Designing a nanobody against the ribonuclease P protein component

How does a binder cover a surface where oily side chains lie beside charged ones? Burying hydrocarbon is generally favorable, but taking water away from a carboxylate is costly unless a polar partner replaces it. That is the problem posed by a largely helical site on our target, the ribonuclease P protein component from Actinomycetes.

Here is the target: MLAQQHRMRASAQFSATTRSGARSGRRNLVLYTAKTGEEPTIIGFIVSKAVGNAVTRNKTKRRLRDIIAPFVAENPTGYRVVVRALPPAASAPYTDLETDLTSALATTLKKLGATAREEL

And here is the starting nanobody: QVQLQESGGGLVQAGGSLRLSCAASGRTYSIKTMGWYRQAPGKEREFVATILMGRIILYADSVKGRFTISRDNAKNTVYLQMNSLKPEDTAVYYCAAIAVYYSSSGDYYTYQRYWGQGTQVTVSS

The predicted pose of the binder on its target:
Amino acid sequence: MLAQQHRMRASAQFSATTRSGARSGRRNLVLYTAKTGEEPTIIGFIVSKAVGNAVTRNKTKRRLRDIIAPFVAENPTGYRVVVRALPPAASAPYTDLETDLTSALATTLKKLGATAREEL
Amino acid sequence: QVQLQESGGGLVQAGGSLRLSCAASGRTYSIKTMGWYRQAPGKEREFVATILMGRIILYADSVKGRFTISRDNAKNTVYLQMNSLKPEDTAVYYCAAIAVYYSSSGDYYTYQRYWGQGTQVTVSS
């Protein structure tokens, strides 16, 4: 349920975020976060053919999009986030993807100084 | 489906402290975020603090360093410790939550935001 205004589309945005954003890796994904101030928050997904066929890639992308939606709802401006799925994501339980995405996002936000108490 | 009940509001002198509580009931295993918003007279409801997806803590700039959000997972309760209170903190404070529900197929998720009834915080100068 990620609105069109919150979807990253330009390759330059992907490149800038992965090059200079804060990075955190987990078993099922790597996550990159950049702080932009006042621009709408946008989320990009990288789900390559290494993850699986088109059905598997679309399912994986949909699950990751749904997992990060609460972050966008609470932060409609100020961030660019790229989520790169790794091959294990294809067969991971939803709860494992949720744990990986959430903990990786928390780590990148801490690196950016965006949270006061991250790990309680 | 989810009910939120705030407590702990009241009248306090500037520089003082209050602790708000919000207990969630109902389908609490579906809750992905819990946090606080506030609405001062004549203003729009504004974000205060949230515990997002069980781990990510965010604060509004106006309260950072003075307010602390925490959670007791066993009680499905979130707390807001408000220190160094200022008259501009005067508002109705609302507990907020986002819950996720599964579709009948199990592959589709719906998000629903819930609000408490609010608790008044008044900071006198």

Every structure and outcome we discuss is computed rather than measured, so any predicted effect on binding may be mistaken. Numbering runs sequentially along each chain, not by an antibody scheme. Mutations are always in the binder, and each trial builds on, and is compared with, the best design so far.

Trial 1. We begin with T33W in CDR1 and I98K in CDR3, and the pair underperforms the starting design by a wide margin in silico. T33 only grazes target P70 and E74, while I98 rests against target A73. The variant cannot be placed reliably on the target. Tryptophan may crowd the site, or lysine may bring charge to a nonpolar contact, but we cannot separate the two.

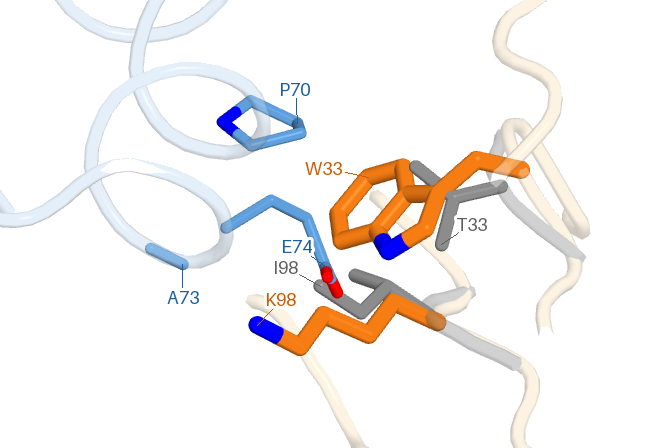
T33W and I98K laid onto the earlier pose near target P70, A73 and E74, with old side chains gray, new ones orange and target residues blue. Only one of the repeated predictions is pictured each time, with dashes for its possible hydrogen bonds; some don't hold up in repeat predictions, and the text doesn't count them.

Trial 2. With L52F and Y59N, both in CDR2, the design underperforms in silico. L52 lies against target P70 and F71, and Y59 against target A116. No dependable pose emerges afterward. Perhaps the rigid ring fits less well than leucine, or the shorter asparagine gives up useful contact.

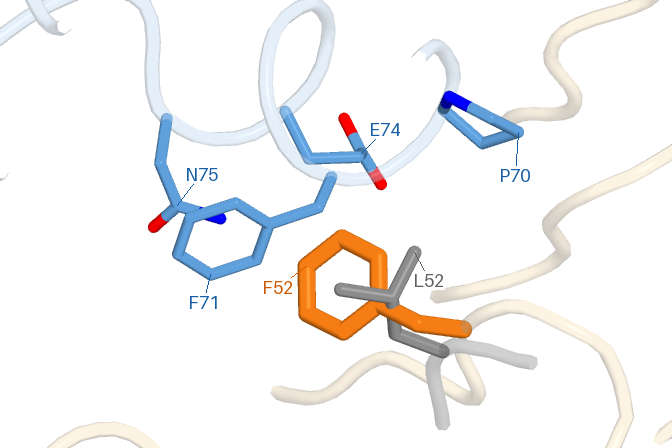
L52F beside target P70, F71, E74 and N75.

Trial 3. Y109R, in CDR3, roughly ties the starting design in silico and is not kept. The tyrosine leans on target D66, whereas the arginine finds no lasting partner, despite its complementary charge. Elsewhere, binder T50 gains a hydrogen bond to target E74, and binder L52 loses contact with target P70. These changes may cancel, or the tyrosine may contribute little.

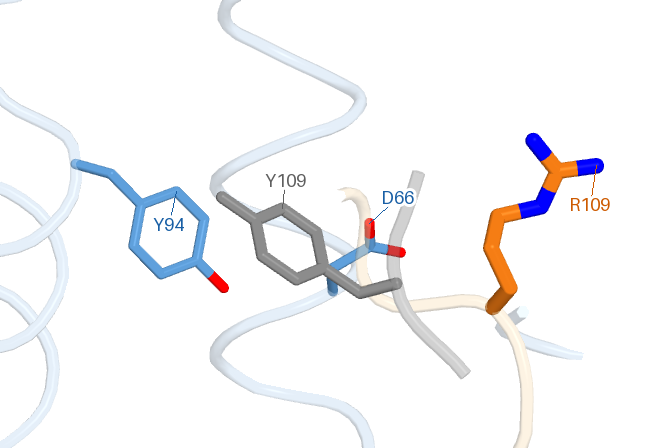
Y109R with target D66 and Y94.

Trial 4. Back in CDR2, L52H alone underperforms heavily in silico. Leucine's packing against target P70 and F71 gives way to an uncertain pose. Taken with the phenylalanine variant, this suggests that these nonpolar target rings prefer an aliphatic neighbor to a flat ring, especially a polar one.

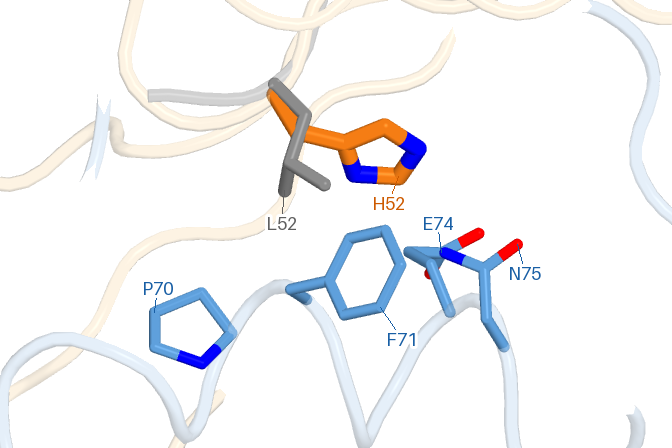
L52H beside target P70, F71, E74 and N75.

Trial 5. Next come K32Y in CDR1 and R55Y in CDR2, which together greatly underperform in silico. K32 forms a salt bridge with target E98, and R55 lies along target T102 and S103. We have no trustworthy placement for the tyrosines. Losing the salt bridge is a plausible cost, although both mutations remove a positive charge and either could be responsible.

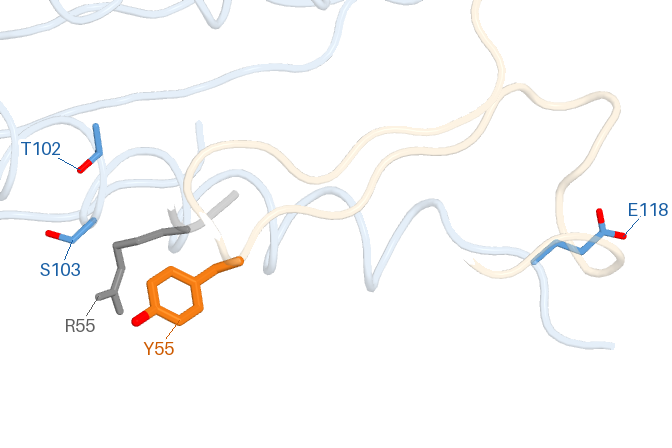
R55Y near target T102, S103 and E118.

Trial 6. The CDR2 mutation T50H underperforms in silico. T50 just brushes target E74, and with histidine the modelled complex becomes unreliable. The larger ring may lack room beside that glutamate.

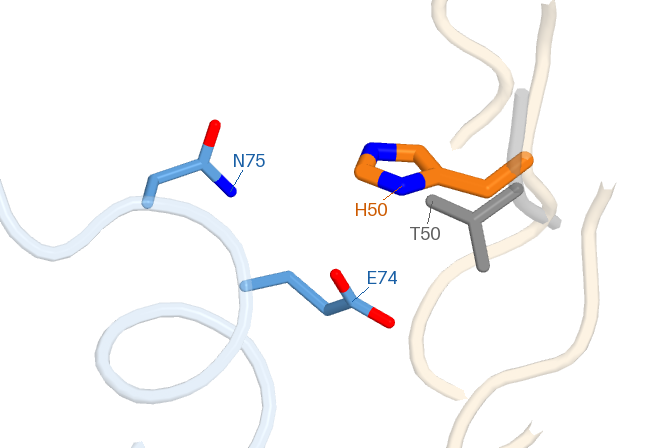
T50H with target E74 and N75.

Trial 7. T33S, in CDR1, outperforms the starting design in silico and becomes the best design so far. Where threonine only skims target P70 and E74, serine settles against E74 and hydrogen bonds to it. Serine keeps the hydroxyl and drops a methyl group, which may let it approach the carboxylate more comfortably.

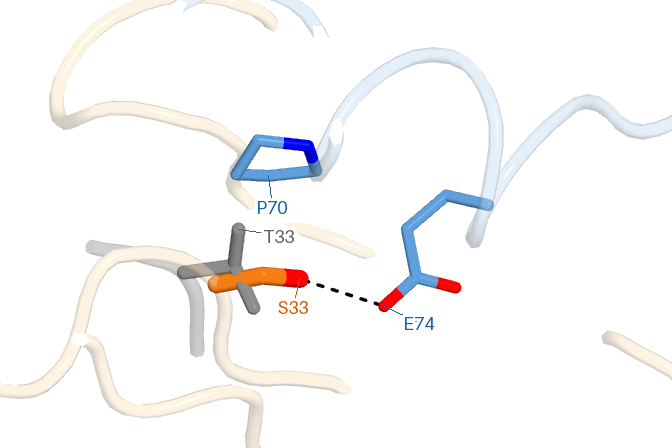
T33S beside target P70 and E74.

Trial 8. Combine the reversal S33T with Y59F in CDR2, and the result underperforms in silico. Threonine retains the hydrogen bond to target E74 but not serine's packing. F59 rests on target A116, where Y59 has only grazed target T115. Binder Y102 gains a hydrogen bond to the backbone of target D66, while binder Y109 leaves D66 and binder K32 loses its salt bridge to target E98. A hydrogen bond from position 33 apparently does not secure the advantage by itself.

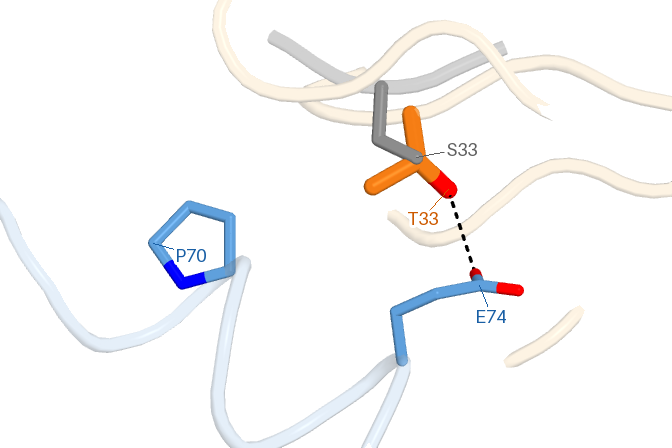
S33T beside target P70 and E74.

Trial 9. S33R in CDR1, paired with I57N in CDR2, underperforms severely in silico. Beforehand, S33 hydrogen bonds to target E74, and the backbone of I57 bonds to that of target A116. Afterward, the pose is too uncertain to read. Arginine complements glutamate in charge but may be too large here, as tryptophan may be, though neither is tested alone.

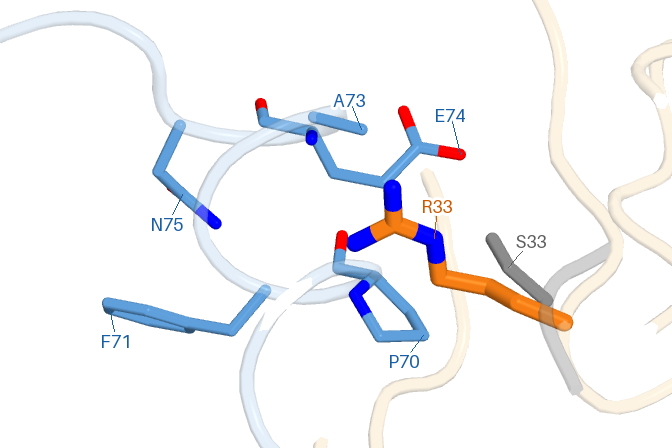
S33R laid onto the earlier pose among target P70, F71, A73, E74 and N75.

Trial 10. Changing only I56Y in CDR2 gives a design that underperforms by a large margin in silico. Isoleucine nestles against target L105, A106 and L109, a nonpolar helical face, and the variant finds no convincing pose. Tyrosine's longer ring and polar tip probably suit that patch poorly.

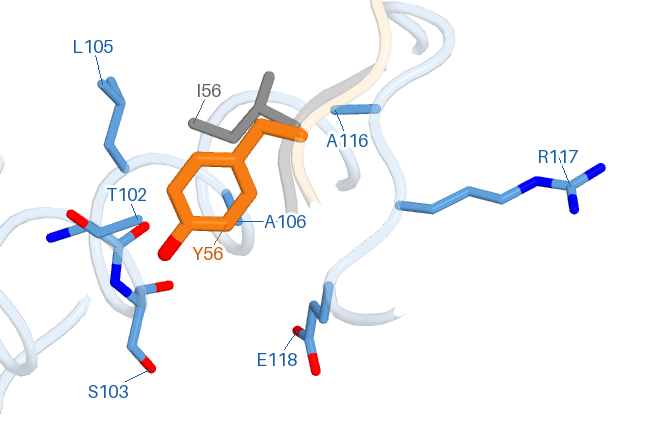
I56Y laid onto the earlier pose near target T102, S103, L105 and A106.

Trial 11. The neighboring CDR2 mutations G54L and R55K underperform in silico. Glycine lightly touches target L120, while leucine finds no stable contact. Arginine reaches target T102, S103 and E118, but lysine keeps only T102, and binder S33 stops packing against target E74. Leucine might strain a turn that suits glycine, but this pair cannot establish that.

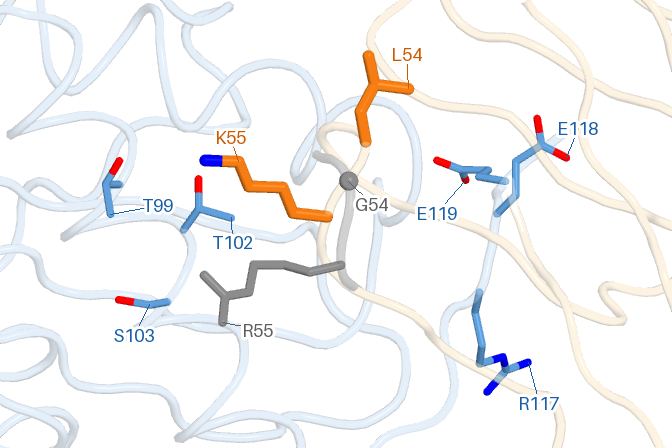
G54L and R55K near target T102, S103, R117 and E118.

Trial 12. When K32N in CDR1 joins Y109P in CDR3, the design underperforms dramatically in silico. Lysine's packing on target P70 and salt bridge to target E98 fade to glancing contacts. Position 109 trades packing and a hydrogen bond with target D66 for contact with target Y94. The pose shifts, and binder S33 and I98 both lose their hold on target E74. Weakened pairing with these glutamates could explain the result, although proline may also reshape CDR3.

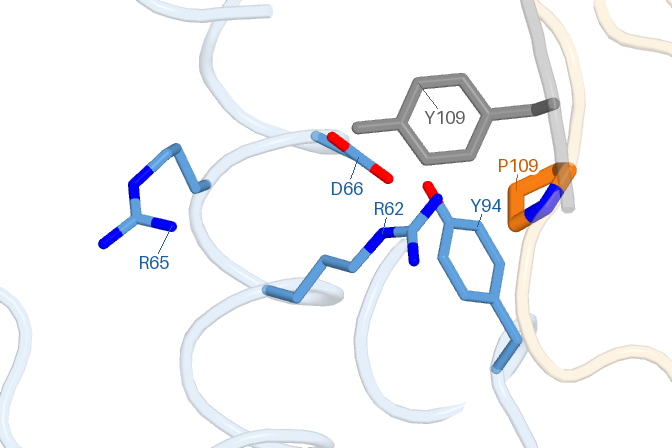
Y109P with target R62, R65, D66 and Y94.

Trial 13. R55K in CDR2, now with I98L in CDR3, outperforms the best design so far in silico, and both mutations are carried forward. Lysine again keeps only target T102 among arginine's partners. L98 lies against target A73 as well as E74, which isoleucine already reaches. Framework residue Y37 loses its hydrogen bond to target E74, and binder Y109 stops packing against target D66. Leucine's different branching may fit the helix better, but neither mutation earns the credit alone.

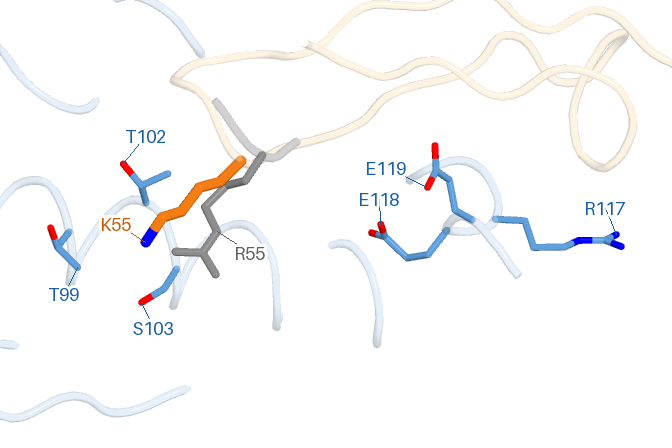
R55K near target T102, S103, R117 and E118.

Trial 14. S33T and Y59F return on this new background, where they underperform sharply in silico. Threonine preserves both the hydrogen bond and the packing with target E74. Position 59 goes from resting on target A116 to backbone hydrogen bonds with target T115 and A116. The binder shifts, with its Y37 bonding to target R117 and its Y111 engaging target A69. Meanwhile, binder M53 leaves target I67 and binder V100 leaves target P70. Lost nonpolar packing may outweigh the new bonds, but the contacts do not clearly explain so large a drop.

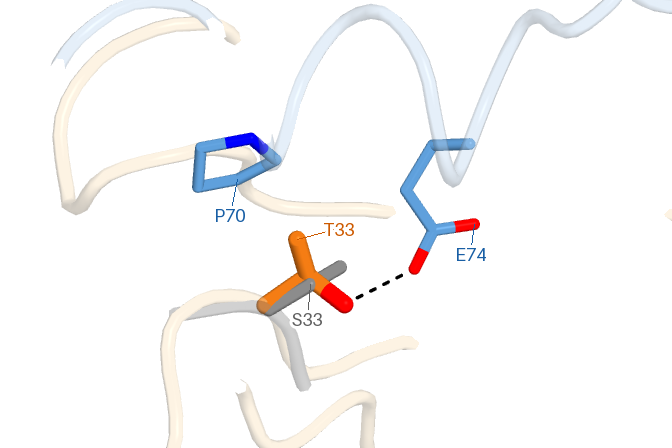
S33T with target P70 and E74.

Trial 15. With I57H in CDR2 and V100P in CDR3, the variant outperforms in silico, and both mutations stay. I57 skims target T115, A116 and E118, and V100 sits against target P70, yet neither replacement holds a steady contact. Instead, the pose shifts. Binder M53 gains target F71 and binder Y111 gains target A69 and P70, while binder Y102 and Y109 release target D66 and A69, respectively. The benefit looks indirect, perhaps through loop shape, and cannot be assigned to either mutation.

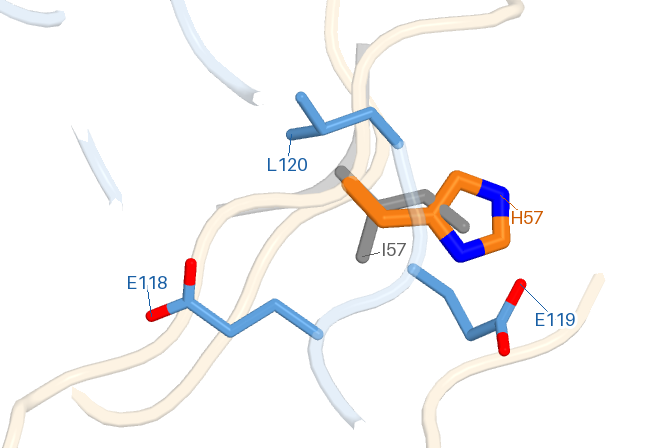
I57H near target E118, E119 and L120.

The best design overall carries T33S, R55K, I57H, I98L and V100P. It far outperforms the starting nanobody in silico, and its interface is predicted with confidence.

Here is its sequence: QVQLQESGGGLVQAGGSLRLSCAASGRTYSIKSMGWYRQAPGKEREFVATILMGKIHLYADSVKGRFTISRDNAKNTVYLQMNSLKPEDTAVYYCAALAPYYSSSGDYYTYQRYWGQGTQVTVSS

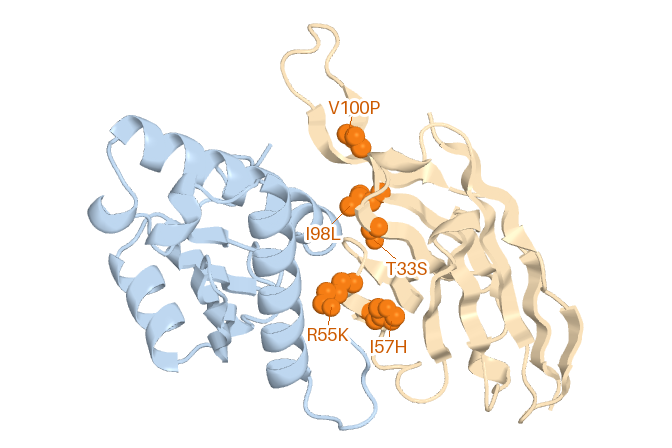
The final complex, with the target pale blue, the binder pale orange and side chains that differ from the start as orange spheres.

So what does this target want from a binder? The predictions favor a nonpolar, non-aromatic core in CDR2: L52 against target P70 and F71, M53 across target I67, P70, F71 and T102, and I56 on target L105, A106 and L109. Alongside, binder K55 lies on target T102 and S103. From CDR3, L98 and Y111 cover the helix around target P70 and A73.

For the acidic residues, the predictions favor polar partners of suitable size. Binder K32 forms a salt bridge with target E98, while target E74 receives a salt bridge from binder R113 and a hydrogen bond from the small binder S33, the only mutation shown to help on its own.

The predictions disfavor the ring substitutions tried at binder positions 50, 52 and 56. Less certainly, because the evidence comes from paired mutations, they also disfavor bulk at position 33 and loss of the positive charge at position 32.